Biochemist: The target is a 3-hydroxyacyl-ACP dehydratase from Actinomycetes. Its site mixes greasy side chains, exposed backbone and charges of both signs. How does a minibinder cover the grease while satisfying the polar groups?

The target sequence: MTPRCAPLADLVELVEADDSSAVSTAKVDPGDPVFTGHFPGFPVLPGVYVVELVGQTVRAALGEGRRPELAAMDRCRFLSPVAPGDELRIEAKFSWAGPELRCTAKINTGRGPAADLRLRYRFEENR

The starting binder: PGFPALFFNRGEVKLAGKNFAREFAEVAIEGLRFMLEPSLPWEEGARRTVELVLAILARSPRNKELVEEMERRMDEVVEEMRRRR

Here is the predicted structure of the unmutated complex.
């Protein structure tokens, strides 16, 4: 039986990428279902949504054959709320540590720095 | 715990232990319990945030059983908190 909590559809647009870095954007639609009930009178993007967007960026930058599995949040700082209608710019740097990808991502909006995330991903081979 | 960062995009979190997937899910469940206590109108938003945590974990088939367990626990927390009201 599959879990009822399905992954979000990919929202990031990859601006540029190479072997060690990626830049992407995501525009948070004011009508995005994530704001339904989150929260009445106080709509804000959950911090975990930003983590998901970085995961989408990593996947887009490294190709369809690679499926990153989030394996650690080494140090994730959430600096300011992200509001409906904001556009996020995600600047990620990658480095490999043995079998894991270490990712540092800086996330900005028109309101300034939103988050600084240090994440590790493990990759599953498709073959 | 790191739940204010996960729910409000504010603060700091570090989850780097041996069992990351369970730690991540447990933080989300603890945050849900806190957010529903006592009569705040935040149930739907809190549930969606937990569901997003579980959706991230569900990208890996290794987490299938954990995700199913946590979905049941999310429902139990919601039902328990409704009875307390």
């Amino acid at each position: 039986m599959t879990p009822r909590c399905a992954p979000l559809a990919d929202l990031v647009e990859l601006v540029e990428a190479d072997d060690s870095s990626a830049v992407s954007t995501a525009k948070v639609d004011p009508g995005d279902p994530v704001f339904t009930g989150h929260f009445p009178g106080f709509p804000v993007l959950p911090g975990v949504y930003v983590v998901e967007l970085v995961g989408q960026t990593v996947r887009a930058a490294l190709g369809e054959g690679r499926r990153p599995e989030l394996a650690a949040m080494d140090r994730c700082r959430f600096l300011s709320p992200v509001a409906p209608g904001d556009e996020l710019r995600i600047e990620a740097k990658f480095s490999w540590a043995g079998p894991e990808l270490r990712c540092t991502a800086k996330i900005n909006t028109g309101r300034g720095p939103a988050a600084d995330l240090r994440l590790r991903y493990r990759f599953e081979e498709n073959r | 715990p790191g739940f204010p960062a996960l729910f409000f995009n504010r603060g700091e979190v570090k989850l780097a232990g041996k069992n990351f997937a369970r730690e991540f899910a447990e933080v989300a469940i603890e945050g849900l319990r806190f957010m529903l206590e006592p009569s705040l109108p935040w149930e739907e938003g809190a549930r969606r945030t937990v569901e997003l945590v579980l959706a991230i974990l569900a990208r890996s088939p290794r987490n299938k059983e954990l995700v199913e367990e946590m979905e049941r626990r999310m429902d139990e927390v919601v039902e328990e908190m409704r009875r307390r009201r």

Structural biologist: It lays a strand along target Met73 to Phe78 and sets helices against the surface around target Phe39 and Val48. Every structure and outcome here is computed, not measured.

Biochemist: Would binder arginine 47 to tyrosine, with proline 61 to glutamate, bind better or worse?

Structural biologist: Neither; predicted binding is about the same, so the start remains the running best. Neither old residue holds a steady contact. Tyr47, in helix 3, only grazes target Met1, and Glu61, in a loop, finds no partner.

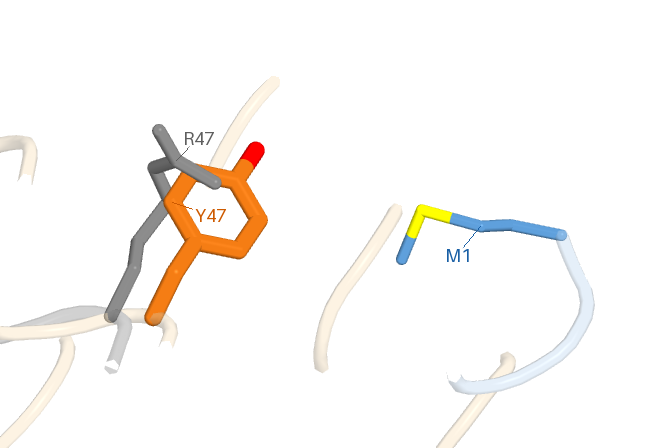
Arginine 47 to tyrosine near target Met1, with the old side chain gray, the new one orange and target residues blue. Dashes in these pictures mark polar contacts in a single prediction; the discussion ignores those that don't recur across predictions.

Biochemist: What is the effect of glutamate 12 to glutamine with valine 53 to leucine?

Structural biologist: Neutral, as modelled. On the strand, Gln12 still rests on target Arg77 but gives up the salt bridge, which therefore seems dispensable. In helix 3, Leu53 meets target Val48 as valine does.

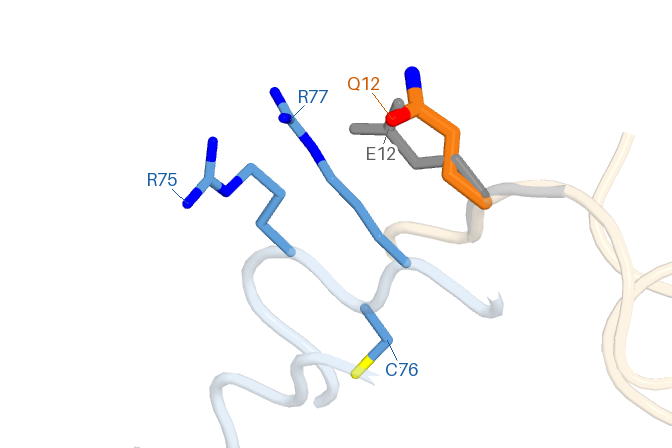
Glutamate 12 to glutamine beside target Arg75, Cys76 and Arg77.

Biochemist: Do phenylalanine 20 to valine and glutamate 51 to leucine mature affinity?

Structural biologist: No, predicted affinity stays flat. Phe20, in helix 2, covers target Leu70 through Met73, whereas valine reaches only Ala71 and Ala72. Binder Phe24 picks up target Leu70, and Leu51 in helix 3 adds target Arg4 to its Cys5 contact, perhaps compensating.

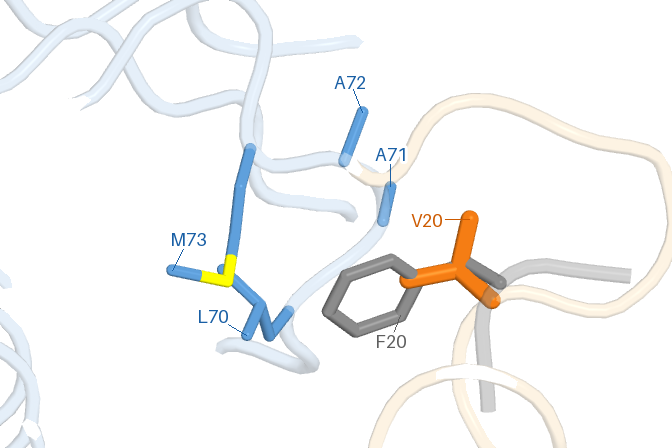
Phenylalanine 20 to valine beside target Leu70 through Met73.

Biochemist: Should I order alanine 16 to tyrosine with phenylalanine 20 to asparagine?

Structural biologist: It is predicted to bind worse than the running best. Asn20 merely brushes target Ala71, and Tyr16, in the loop after the strand, makes no steady contact. A polar amide probably suits that nonpolar patch poorly, though both residues change together.

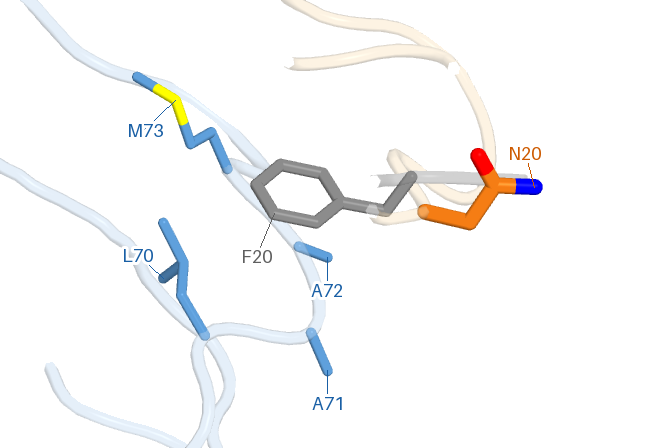
Phenylalanine 20 to asparagine beside target Leu70 through Met73.

Biochemist: What do phenylalanine 20 to leucine and glycine 45 to alanine do?

Structural biologist: The predicted effect is strongly negative. Leu20 keeps much of the ring's packing, losing target Met73. Ala45, in helix 3, keeps the backbone hydrogen bond to target Gly37 but now presses against His38 and Phe39. Since the design with valine at 20 holds up, I suspect crowding by the new methyl.

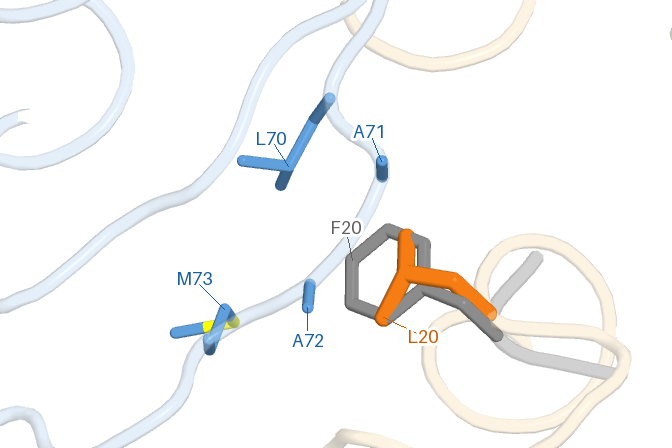
Phenylalanine 20 to leucine beside target Leu70 through Met73.

Biochemist: Would asparagine 9 to isoleucine with leucine 54 to aspartate count as affinity-maturing?

Structural biologist: No, predicted affinity erodes sharply, and the binder has no reliable placement. The loop residue Asn9 packs against target Gly47 and Phe78 and hydrogen-bonds to the Ser80 backbone, a bond isoleucine's side chain cannot make. Aspartate puts a charge where Leu54, in helix 3, meets target Cys5. Either could be responsible.

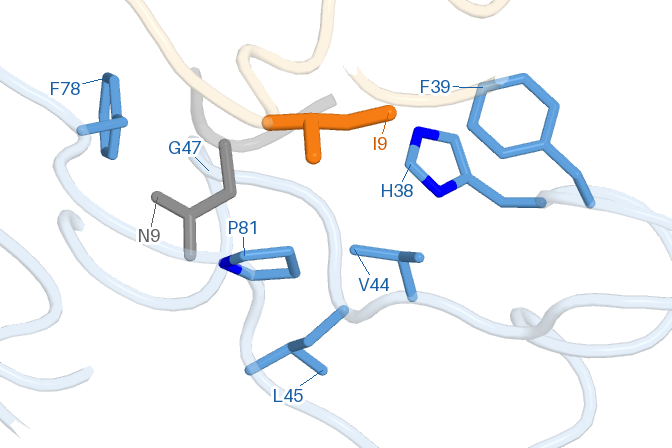
Asparagine 9 to isoleucine among target His38, Phe39, Gly47 and Phe78.

Biochemist: Is alanine 16 to tyrosine with arginine 48 to leucine better or worse?

Structural biologist: About the same, by prediction. Tyr16 now leans on target Asp74, which alanine only skims, while position 48 in helix 3 stays at the fringe of target Pro33 and Val34. Tyrosine being tolerated here points to Asn20 as the earlier problem.

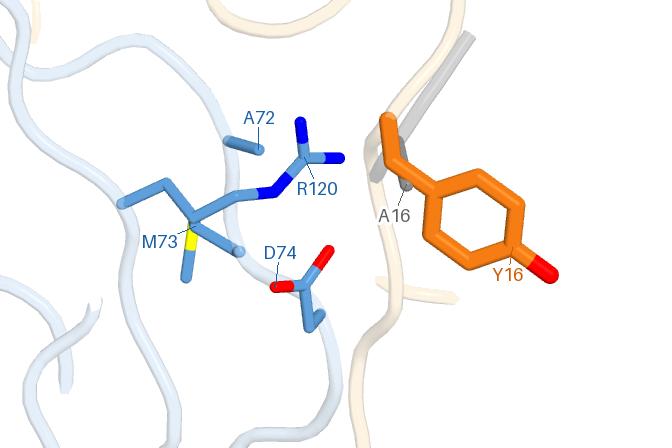
Alanine 16 to tyrosine near target Ala72, Met73, Asp74 and Arg120.

Biochemist: And the effect of tryptophan 42 to leucine with glycine 45 to alanine?

Structural biologist: Strongly negative in the prediction. Leu42, in helix 3, still touches target Phe39. Ala45 meets target His38 and loses the Gly37 hydrogen bond, and binder Thr49 loses its bond to His38. Both designs with Ala45 fare badly, suggesting little room there, although neither isolates it.

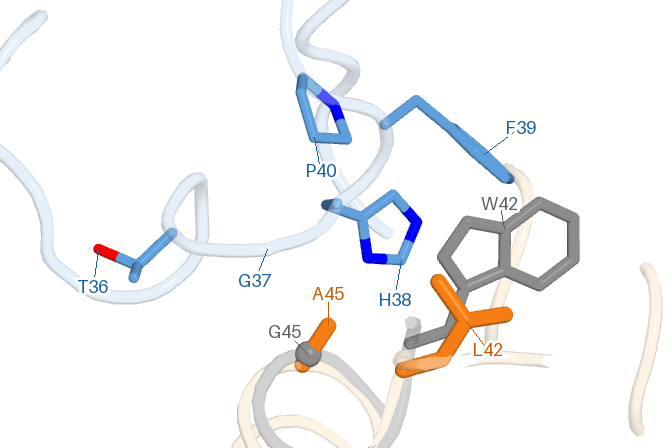
Glycine 45 to alanine and tryptophan 42 to leucine beside target Thr36 through Pro40.

Biochemist: Does glutamate 44 to asparagine with leucine 54 to isoleucine mature affinity?

Structural biologist: No, computed affinity is level. In helix 3, Asn44 largely withdraws from target Thr36 and Gly37, and Ile54 lets go of target Cys5. Neither contact appears essential.

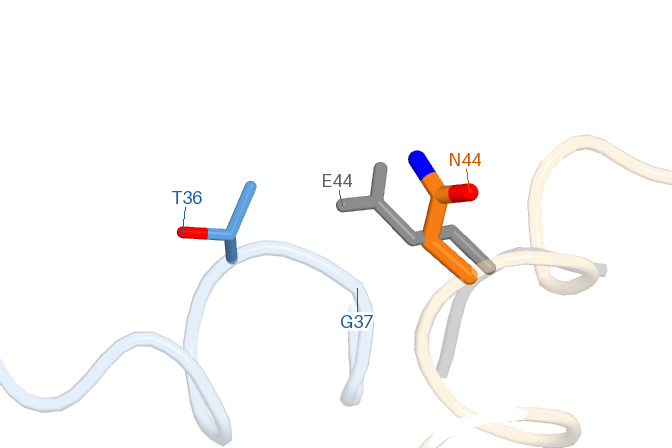
Glutamate 44 to asparagine beside target Thr36 and Gly37.

Biochemist: Would leucine 52 to valine with alanine 55 to glycine beat the running best?

Structural biologist: It is expected to bind about equally. In helix 3, the shorter Val52 still reaches target Leu8, Val48 and Tyr49, preserving the hydrophobic contact. Gly55, like alanine, only skims target Cys5 through Pro7.

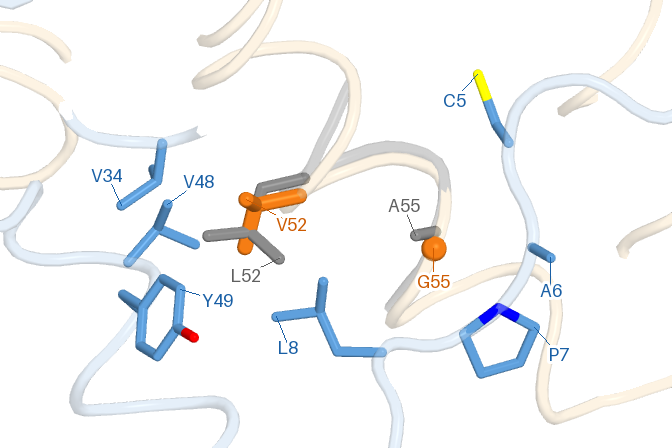
Leucine 52 to valine and alanine 55 to glycine near target Cys5 through Leu8, Val48 and Tyr49.

Biochemist: Glutamate 44 to phenylalanine with lysine 64 to aspartate?

Structural biologist: Neutral, computationally. Phe44 keeps the contact with target Thr36 but not Gly37, and Asp64 in helix 4 loses a faint touch on target Met1. Both positions seem peripheral.

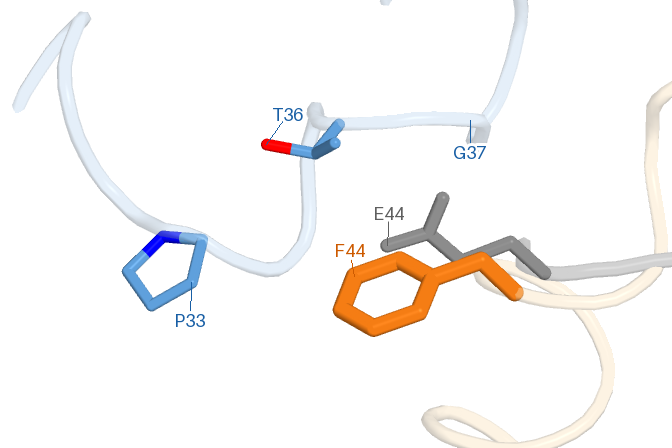
Glutamate 44 to phenylalanine near target Pro33, Thr36 and Gly37.

Biochemist: Are valine 13 to leucine and tryptophan 42 to tyrosine affinity-maturing?

Structural biologist: Yes, predicted affinity improves, and this becomes the running best. Leu13 keeps the strand's backbone bond to target Cys76 and extends to Met73. Tyr42 touches target Pro40 as well as Phe39. Both plausibly improve nonpolar fit, but I cannot divide the credit.

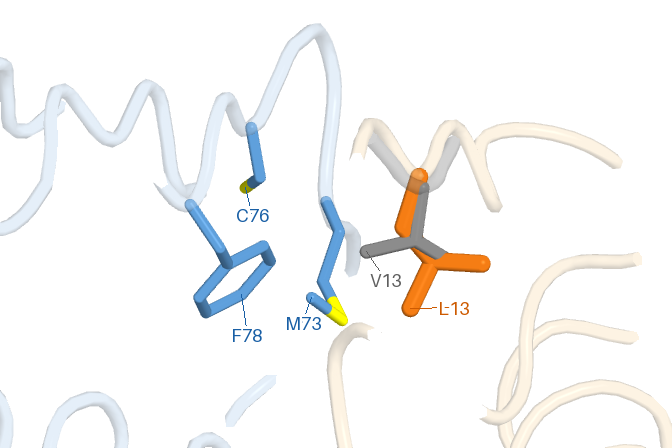
Valine 13 to leucine beside target Met73, Cys76 and Phe78.

Biochemist: On that background, is arginine 59 to glutamate with glutamate 71 to leucine worth ordering?

Structural biologist: Predicted binding is about unchanged. Binder Arg59, in helix 3, pairs with target Glu52; glutamate sits unfavorably near that acid but pairs with the target's own Arg59. With both charges on offer, the trade may cancel. Leu71, in helix 4, keeps target Arg4 and adds Cys5.

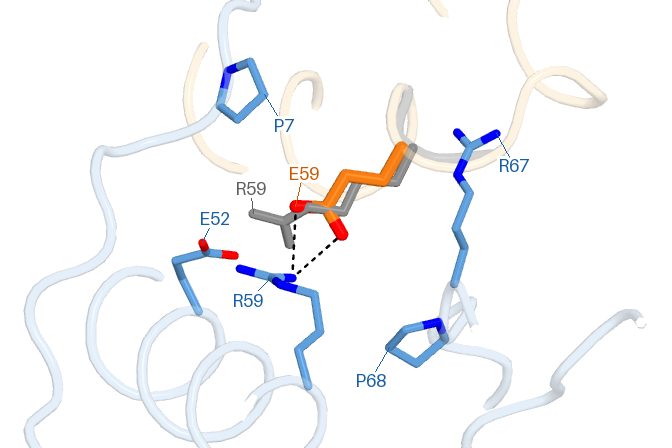
Arginine 59 to glutamate near target Glu52, Arg59 and Arg67.

Biochemist: What is the effect of glutamate 12 to arginine with leucine 15 to proline?

Structural biologist: Negative, as predicted. Arg12 replaces the salt bridge to target Arg77 with like charges, which may cost more than glutamine's simple loss of attraction. Pro15 retains packing and a backbone bond with target Met73, though proline could strain the strand.

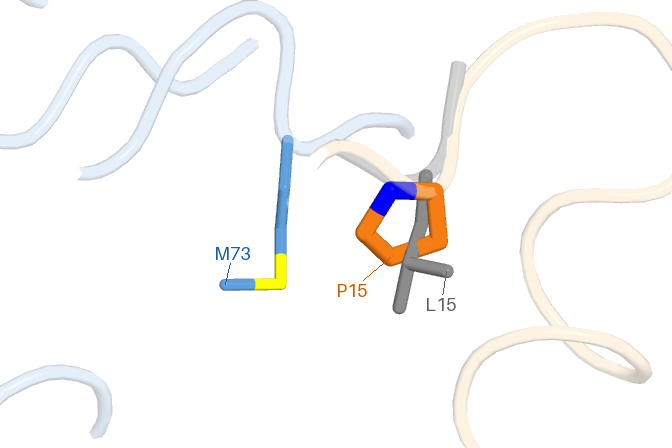
Leucine 15 to proline beside target Met73.

Biochemist: Do phenylalanine 8 to tryptophan and alanine 16 to tryptophan mature affinity?

Structural biologist: No, modelled affinity stays flat. Trp8, in helix 1, meets target Phe39 just as the smaller ring does. Trp16 gains target Asp74, while binder Asn9 loses its bonds to the target Ser80 and Ala114 backbone, so those are not always decisive.

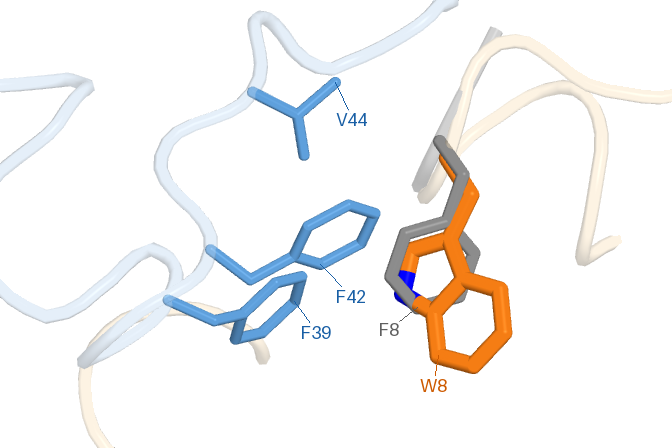
Phenylalanine 8 to tryptophan near target Phe39, Phe42 and Val44.

Biochemist: Is phenylalanine 8 to tryptophan with alanine 16 to methionine better or worse?

Structural biologist: Neither, by prediction. Trp8 again sits against target Phe39, and Met16 against Asp74. Asn9 keeps its bonds this time, yet the added bulk brings no apparent benefit.

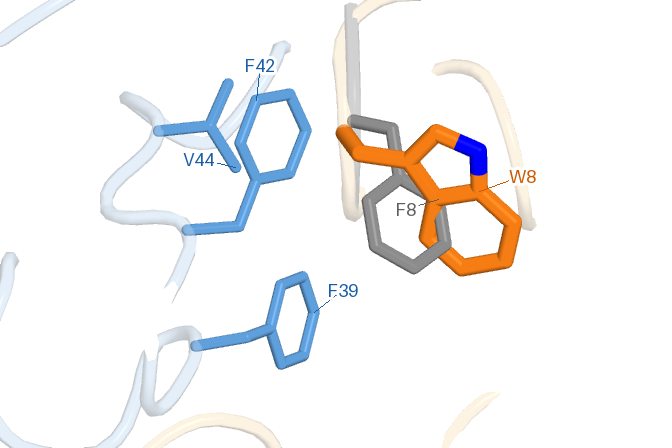
Phenylalanine 8 to tryptophan, in the Met16 design, near target Phe39, Phe42 and Val44.

Biochemist: What is the effect of alanine 16 to proline with alanine 55 to glycine?

Structural biologist: Positive in the prediction, making this the running best. Local contacts hardly explain it: Pro16 only grazes target Ala72 and Met73, and Gly55 loosens the contact with target Cys5. Proline may stiffen the loop, and glycine may let helix 3 settle, since binder Arg59 gains packing with target Pro7 and a salt bridge to Asp10. Gly55 brings no gain alongside Val52, so neither change earns sole credit.

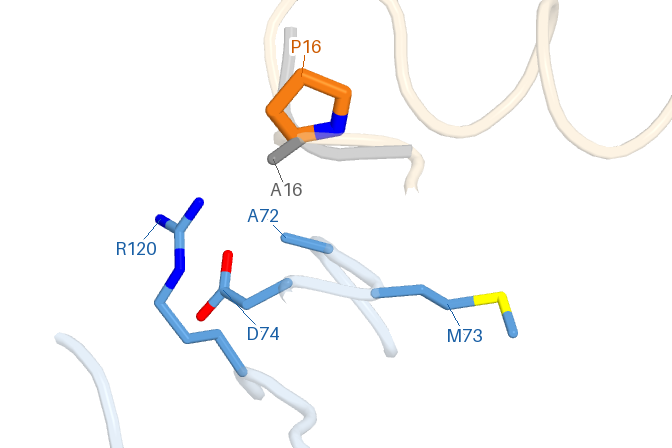
Alanine 16 to proline near target Ala72, Met73, Asp74 and Arg120.

Biochemist: From there, does arginine 10 to lysine with leucine 52 to phenylalanine mature affinity?

Structural biologist: No, expected affinity holds steady. Lys10, in a loop, remains marginal beside target Phe78. Phe52 keeps target Val48 and Tyr49 and trades Pro46 for Leu8 and Glu52, so this spot seems to accept hydrophobic side chains of several sizes.

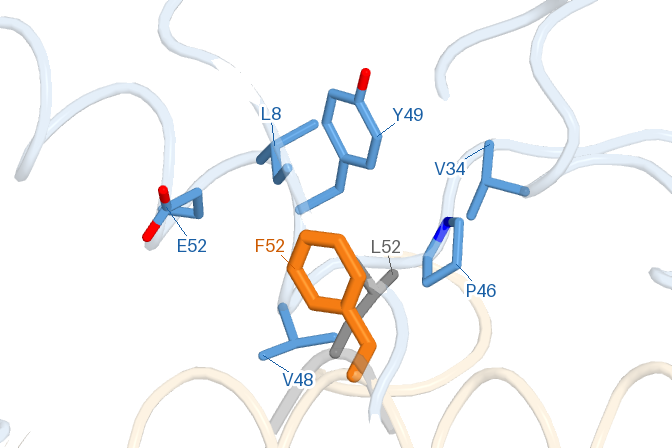
Leucine 52 to phenylalanine among target Leu8, Pro46, Val48, Tyr49 and Glu52.

Biochemist: Would glycine 11 to phenylalanine with phenylalanine 20 to leucine bind better or worse?

Structural biologist: Far worse, by prediction. Leu20 still covers target Leu70 through Met73, and Phe11, just before the strand, keeps its backbone bond to target Phe78. But binder Leu6, Asn9 and Thr49 lose hydrogen bonds to target Val48, Ala114 and His38. Replacing glycine may distort the loop, although both designs with Leu20 fare badly, so leucine is not cleared.

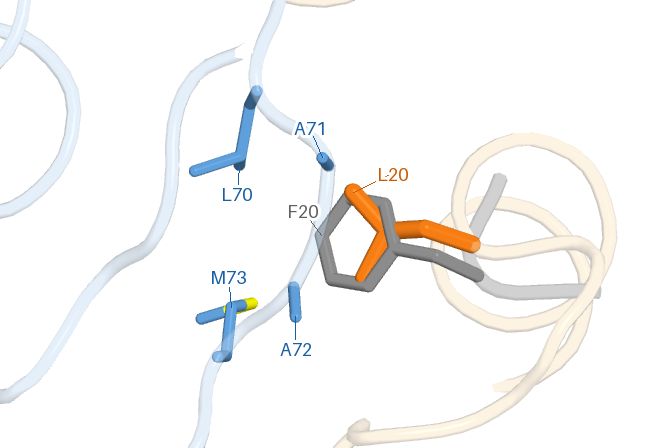
Phenylalanine 20 to leucine, in the Phe11 design, beside target Leu70 through Met73.

Biochemist: Which design is best overall?

Structural biologist: The one carrying valine 13 to leucine, tryptophan 42 to tyrosine, alanine 16 to proline and alanine 55 to glycine. It is predicted to bind better than the start, with a confidently modelled interface.

Its sequence: PGFPALFFNRGELKLPGKNFAREFAEVAIEGLRFMLEPSLPYEEGARRTVELVLGILARSPRNKELVEEMERRMDEVVEEMRRRR

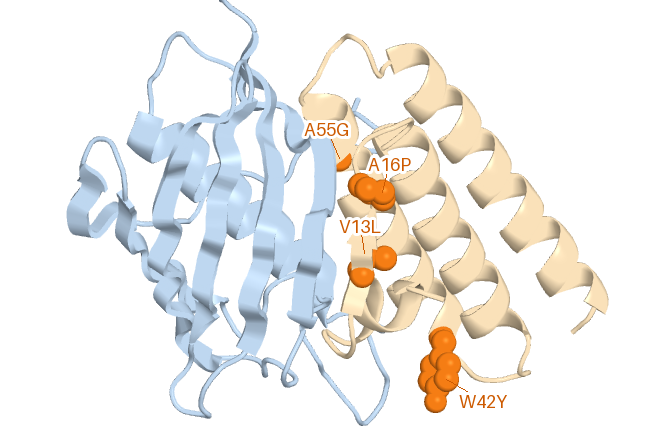
The final complex, with the target pale blue, the binder pale orange and side chains that differ from the start as orange spheres.

Biochemist: So what does this target want from a binder?

Structural biologist: The predictions favor backbone pairing from binder positions 11, 13 and 15 to target Phe78, Cys76 and Met73, with Leu13 and Phe20 covering Met73. They favor aromatics at 8 and 42 against target Phe39, a hydrophobic residue at 52 against Val48 and Tyr49, and Pro16 together with Gly55.

Because the changes come in pairs, the cautions are inferences. Keep glycine at 11 and 45, and asparagine at 9, where the target offers backbone partners. Avoid asparagine or leucine at 20, aspartate at 54, proline at 15, and a positive charge at 12 facing target Arg77. Extra bulk at 16 or 44 brings no predicted gain.